Mutating a nanobody against an eL8/eL30/eS12/Gadd45 domain protein

The target is a ribosomal protein eL8/eL30/eS12/Gadd45 domain-containing protein from the TACK group.

Target sequence: MSVVKKIEDVLPVISRTGKIVFGRNNVLWALKYEPNKIKLILLSKNTPPGLEEEISKILSRKELPIKVLKSRKSNLELGSLCRRPHSVSVVAIYDFGSAPLDEEVLNV

Starting nanobody, numbered sequentially along the chain: QVQLQESGGGLVQPGGSLRLSCAASGSIDEDSMMGWYRQPPGKQREWVATIFFFDVLVYADSVKGRFAISRDNAKNTVYLQMNDLKPEDTAVYYCNAYGGRGGSWGQGTQVTVSS

All structures and binding effects described here are computer predictions, not measurements.

1. What happens when the binder takes proline in place of Asp31, tryptophan in place of Phe53, threonine in place of Tyr59 and histidine in place of Gly99? On the target, Asp31 touches Leu69, Phe53 lies against Leu69 and Lys70, Tyr59 grazes Lys57, and Gly99 brushes Leu59, Glu63 and Leu64. Result: Predicted binding is much weaker than for the starting design, which remains the current lead. No reliable binding arrangement emerges, and the four mutations cannot be judged separately.

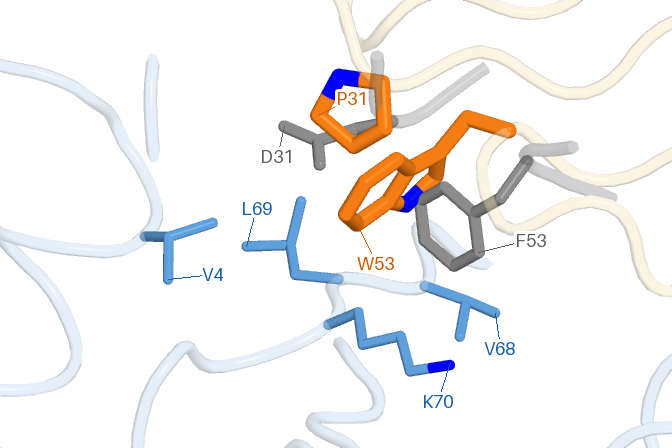
Tryptophan in place of Phe53 and proline in place of Asp31, overlaid on the starting complex near target Val4, Val68, Leu69 and Lys70, with old side chains gray, new ones orange and target residues blue. In every panel, a dashed line is a polar contact in that particular model; the text goes by what most predictions agree on, which may be fewer bonds.

2. How does the binder fare with glutamate in place of Asp31, alanine in place of Thr50, tyrosine in place of Phe53 and asparagine in place of Arg101? Asp31 and Phe53 meet the target strand at Leu69, Thr50 hydrogen-bonds to target Ser60, and Arg101 rests on target Pro65. Result: The set is expected to hurt badly and is dropped. Its placement on the target is uncertain. Alanine cannot make threonine's hydrogen bond, but that is only one possible cause.

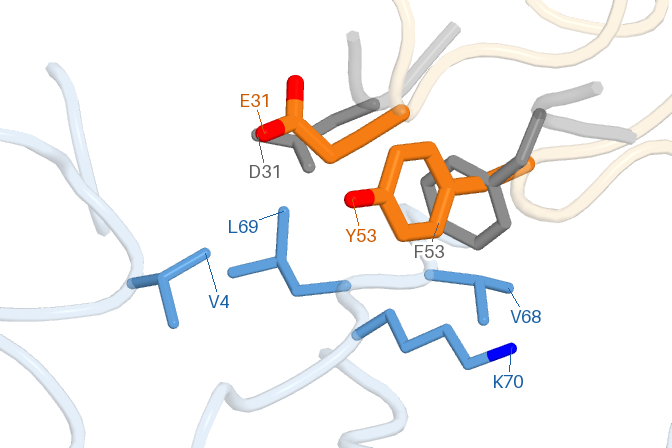
Tyrosine in place of Phe53 and glutamate in place of Asp31, overlaid on the starting complex near target Val68, Leu69 and Lys70.

3. What does threonine in place of Val58 do? This residue in the binder's CDR2 sits against Glu53 and Lys57 on a target helix. Result: The mutation is computed to be favorable and joins the current lead. Thr58 keeps both contacts and adds a hydrogen bond to target Ser56. Threonine has nearly the shape of valine, so it probably preserves the fit while offering a hydroxyl to a polar surface.

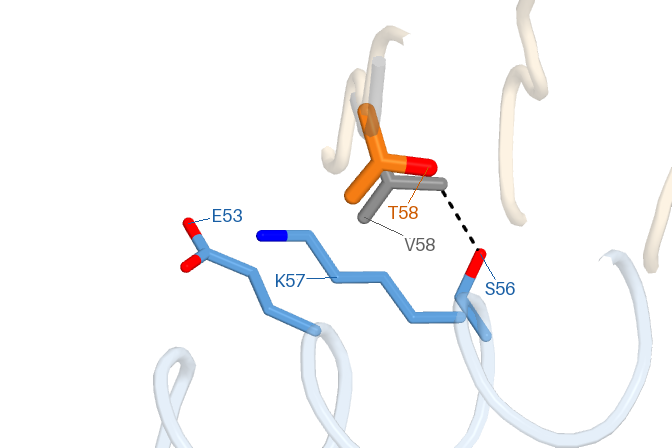
Threonine in place of Val58, with target Glu53, Ser56 and Lys57.

4. What follows from arginine in place of Met33, a binder CDR1 residue that leans on target Leu59? Result: It is predicted to destabilize the complex severely, so methionine stays. The nanobody docks differently, with Arg33 hydrogen-bonding to target Asn25 and Asn26 and lying against Trp29. A charged group probably suits the greasy Leu59 contact poorly, and the new bonds do not make up for the change.

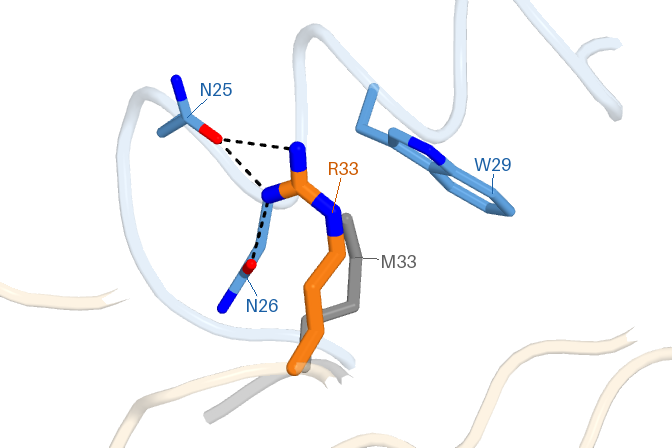
Arginine in place of Met33, with the two binders superimposed near target Asn25, Asn26 and Trp29.

5. What if the binder has leucine in place of Phe52, isoleucine in place of Tyr98, proline in place of Gly99 and arginine in place of Gly102? Phe52 presses on target Leu43, Glu52, Ser56 and Val68, Tyr98 skims target Leu64, and neither glycine holds a steady contact. Result: Predicted binding is stronger, and all four mutations enter the current lead. Pro99 nestles against the target loop at Pro65, Ile66 and Lys67. Leu52 and Ile98 touch the target only lightly, and Arg102 has no lasting partner. Elsewhere, binder Trp47 gains contact with target Lys57, and binder Asp55 no longer sits near the like-charged target Glu52. Proline's packing and rigidity may contribute, as may reduced repulsion, but no single mutation can be credited.

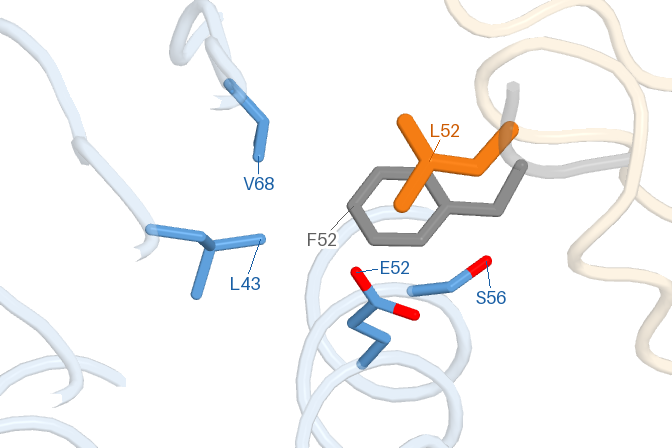
Leucine in place of Phe52, with target Leu43, Glu52, Ser56 and Val68.

6. What is the effect of asparagine in place of Gly103, a binder CDR3 residue with no stable target contact? Result: This is predicted to be highly damaging, and glycine is kept. The complex has no dependable arrangement. Contacts do not explain the loss, though the loop may need a backbone shape that glycine adopts more easily.

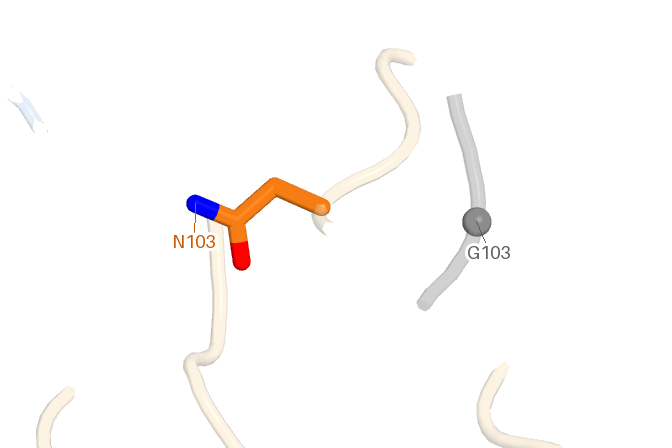
Asparagine in place of Gly103, overlaid on the current lead, with no target residue near enough to show.

7. What comes of glycine in place of Asp29, glutamate in place of Asp31, isoleucine in place of Thr50 and tyrosine in place of Arg102? Binder Asp31 touches target Leu69 and binder Thr50 bonds to target Ser60, while the other two lack steady partners. Result: The combination is computed to be very unfavorable and is set aside. The nanobody cannot be placed with confidence. Isoleucine removes the hydroxyl that bonds to Ser60, although the other mutations may matter as much.

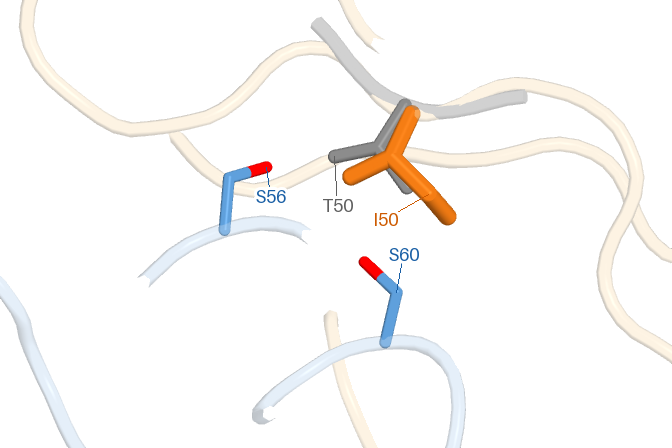
Isoleucine in place of Thr50, overlaid on the current lead near target Ser56 and Ser60.

8. How does the binder respond to proline in place of Asp29, valine in place of Thr50, tyrosine in place of Phe53 and asparagine in place of Arg101? Thr50 bonds to target Ser60, and Phe53 now spans target Leu43, Glu52, Val68, Leu69 and Lys70. Asp29 and, in the current lead, Arg101 make no consistent contact. Result: Predicted binding is far weaker, and none of the four is retained. No convincing docking appears. Valine keeps threonine's shape without its hydroxyl, but this round cannot isolate that effect.

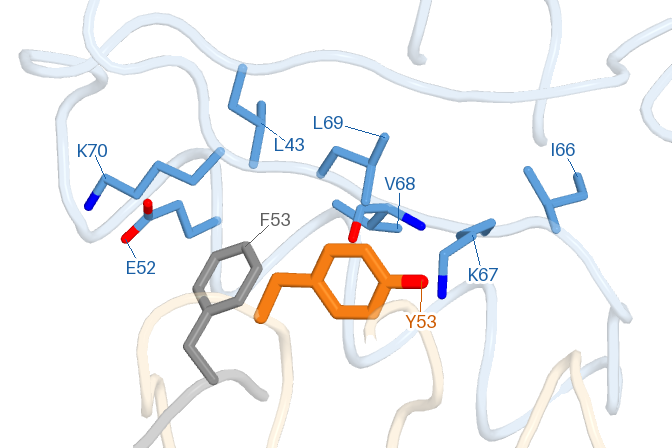
Tyrosine in place of Phe53, overlaid on the current lead near target Leu43, Glu52 and Ile66 through Lys70.

9. What about tyrosine in place of Arg101, a binder CDR3 residue without a regular target partner? Result: The mutation is expected to hurt greatly, so arginine remains. Tyr101 does reach target Pro65 and Val108, which shows that extra contact need not improve a design. These contacts leave the loss unexplained.

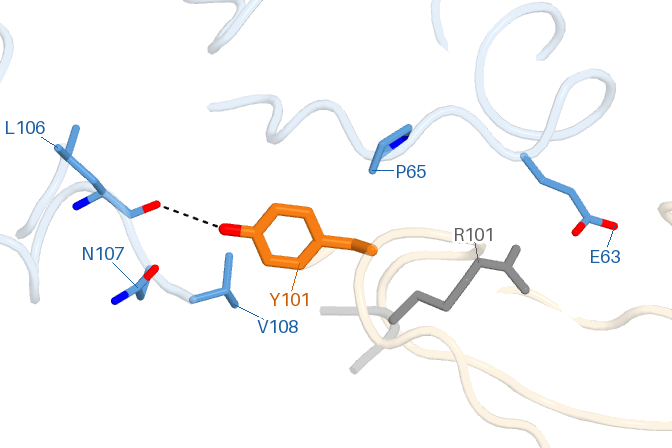
Tyrosine in place of Arg101, with target Glu63, Pro65 and Leu106 through Val108.

10. What does tyrosine in place of Phe53 do alone? The binder's ring covers target Leu43, Glu52, Val68, Leu69 and Lys70. Result: It is predicted to destabilize the complex sharply and is not adopted. One added hydroxyl leaves the docking uncertain, perhaps because this largely hydrophobic patch offers it little room or no bonding partner. This mutation could be enough to account for round 8, and may have contributed in round 2.

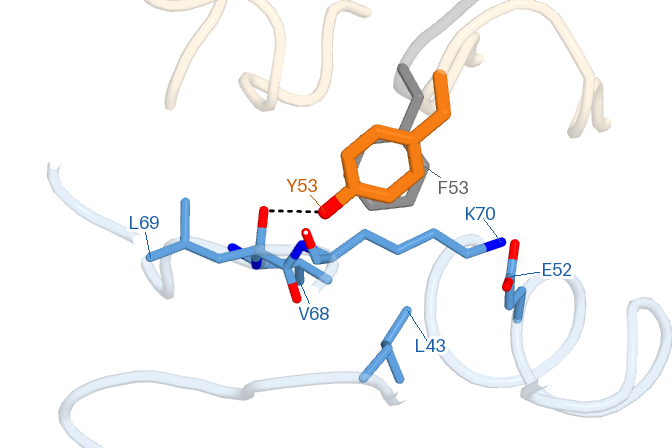
Tyrosine in place of Phe53, with target Leu43, Glu52, Val68, Leu69 and Lys70.

11. What happens with tryptophan in place of Phe54, a binder CDR2 residue that has no steady hold on the target? Result: The mutation is predicted to be tolerated, with about the same binding, and the current lead keeps phenylalanine. Trp54 makes no lasting contact either, so the larger ring probably lies outside the interface.

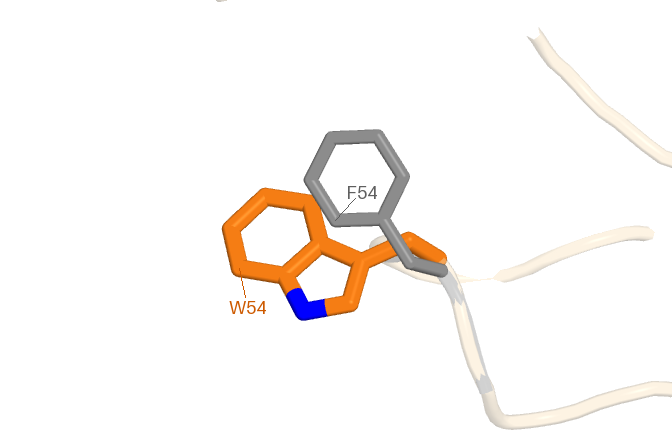
Tryptophan in place of Phe54, with no target residue near enough to show.

12. How does valine in place of Arg102 fare? This binder CDR3 residue has no persistent target contact. Result: Valine is computed to be strongly unfavorable, and arginine stays. No trustworthy arrangement is found, and lost contacts cannot explain why. An indirect effect on loop shape or charge is possible, which might also apply to the tyrosine in round 7.

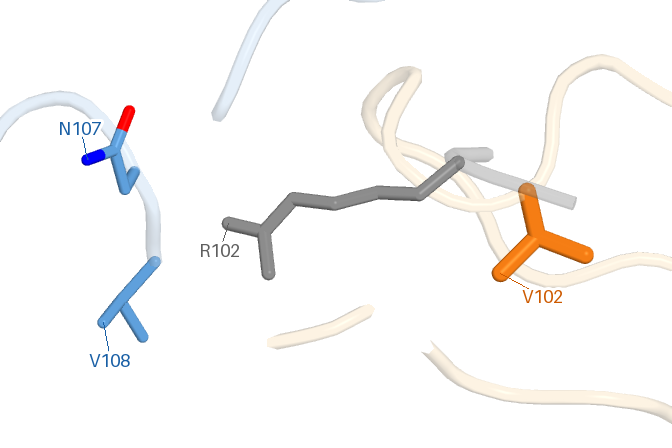
Valine in place of Arg102, with target Asn107 and Val108.

13. What follows from glutamate in place of Phe53, the binder ring that lies across target Leu43, Glu52, Val68, Leu69 and Lys70? Result: Predicted binding is much weaker, leaving the current lead unchanged. The nanobody has no well-defined placement. Glutamate could in principle pair with Lys70, but it would bring charge to a hydrophobic patch and close to Glu52. Together with round 10, this suggests that the site prefers a nonpolar ring.

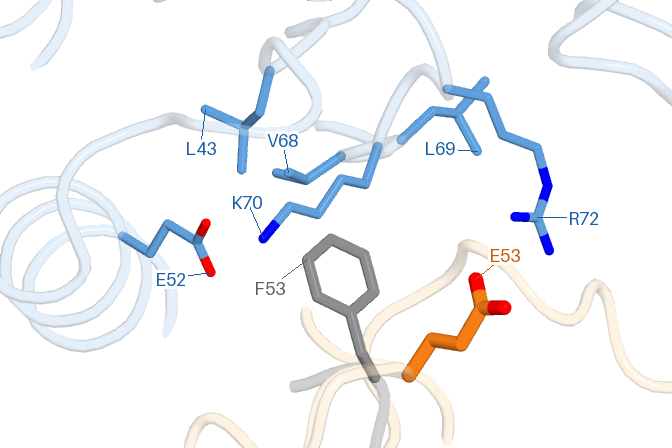
Glutamate in place of Phe53, with target Leu43, Glu52, Val68 through Lys70, and Arg72.

14. What does arginine in place of Thr58 do? The binder's threonine touches target Glu53 and Lys57 and hydrogen-bonds to Ser56. Result: Arginine is predicted to be very damaging and is discarded. It forms a salt bridge with target Glu53 and touches Pro49, but loses Ser56 and Lys57 as the nanobody shifts. Binder Met33 moves from target Leu59 to Val68. Binder Tyr37 leaves target Glu63 and trades its bond to the Ser60 backbone for other contacts with that serine. The long side chain seems unable to fit where valine and threonine do.

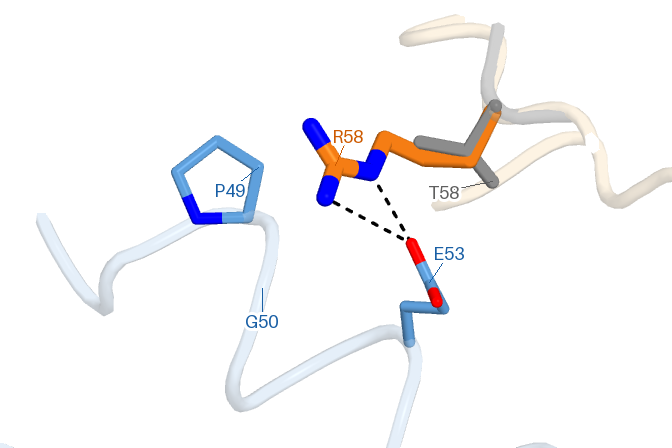
Arginine in place of Thr58, with the two binders superimposed near target Pro49, Gly50 and Glu53.

15. What if the binder carries isoleucine in place of Thr50, serine in place of Val56, leucine in place of Thr58 and serine in place of Arg101? On the target helix, Thr50 bonds to Ser60, Val56 rests on Glu52 and Glu53, and Thr58 bonds to Ser56 while touching Glu53 and Lys57. Arg101 has no steady partner. Result: These mutations are expected to hurt severely and are left out. No credible docking emerges. Removing both threonine hydroxyls is a plausible cause, though the four effects cannot be separated.

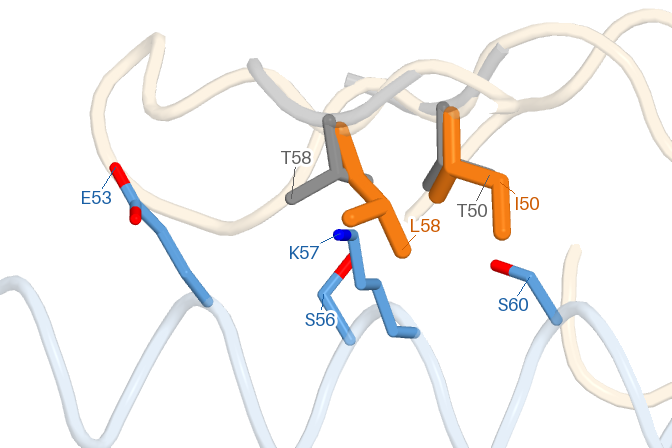
Leucine in place of Thr58 and isoleucine in place of Thr50, overlaid on the current lead near target Glu53, Ser56, Lys57 and Ser60.

16. What is the effect of arginine in place of Leu52, a binder residue that only brushes target Glu52, Ser56 and Val68? Result: It is predicted to destabilize the complex greatly, so leucine is kept. The arrangement becomes uncertain despite the chance of pairing with Glu52. Phenylalanine and leucine both allow docking here, suggesting that the space near Val68 suits a nonpolar side chain.

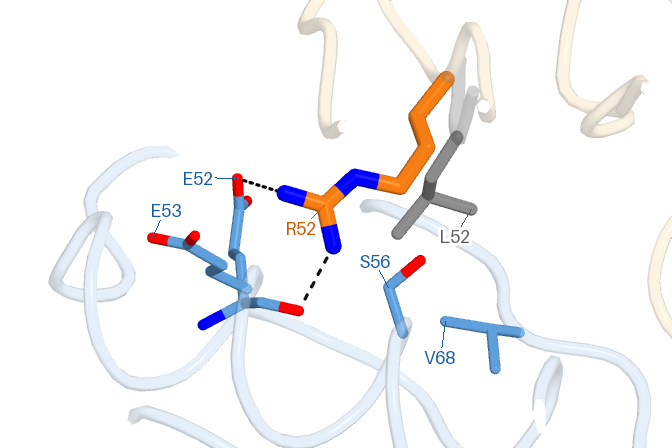
Arginine in place of Leu52, with target Glu52, Glu53, Ser56 and Val68.

The best design overall comes from round 5 and carries Leu52, Thr58, Ile98, Pro99 and Arg102. Its predicted binding is far stronger than that of the starting nanobody, with moderate confidence in the modelled interface.

Final sequence: QVQLQESGGGLVQPGGSLRLSCAASGSIDEDSMMGWYRQPPGKQREWVATILFFDVLTYADSVKGRFAISRDNAKNTVYLQMNDLKPEDTAVYYCNAIPGRRGSWGQGTQVTVSS

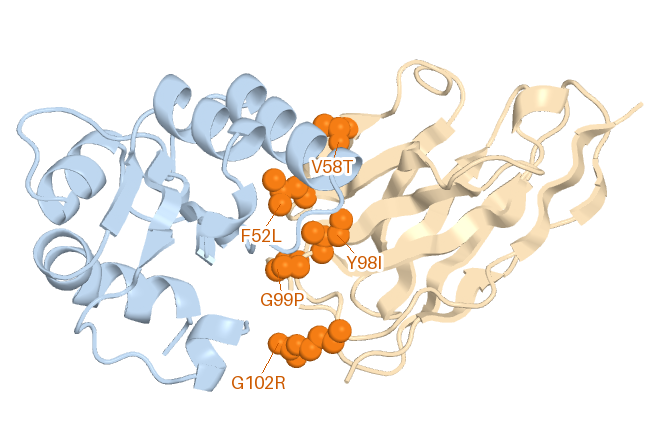
The final complex, with the target pale blue, the binder pale orange and side chains that differ from the start as orange spheres.

Along the target helix from Glu52 to Arg61, the predictions favor compact binder side chains, with hydroxyls facing the serines: Val56 against Glu52 and Glu53, Thr58 bonded to Ser56, and Thr50 bonded to Ser60. The evidence is clearest for Thr58, since Thr50 is only ever changed alongside other residues. The target's hydrophobic surfaces suit nonpolar binder residues: Phe53 over Leu43, Val68 and Leu69, Leu52 beside it, and Met33 on Leu59. Binder Pro99 fits the target loop from Pro65 to Lys67, although its own contribution is not isolated.

The binder's framework also carries the modelled interface, through residues that are never varied. Trp47 lies on target Lys57, Ser60 and Arg61, Tyr37 bonds to the target's Ser60 backbone, and Arg45 forms a salt bridge with target Glu63.

The predictions argue against arginine at binder positions 33, 52 and 58, and against tyrosine or glutamate at 53, even where a new polar bond looks available. They also favor keeping binder Arg101, Arg102 and Gly103, since a single mutation at each is computed to be very unfavorable despite their lack of steady target contact.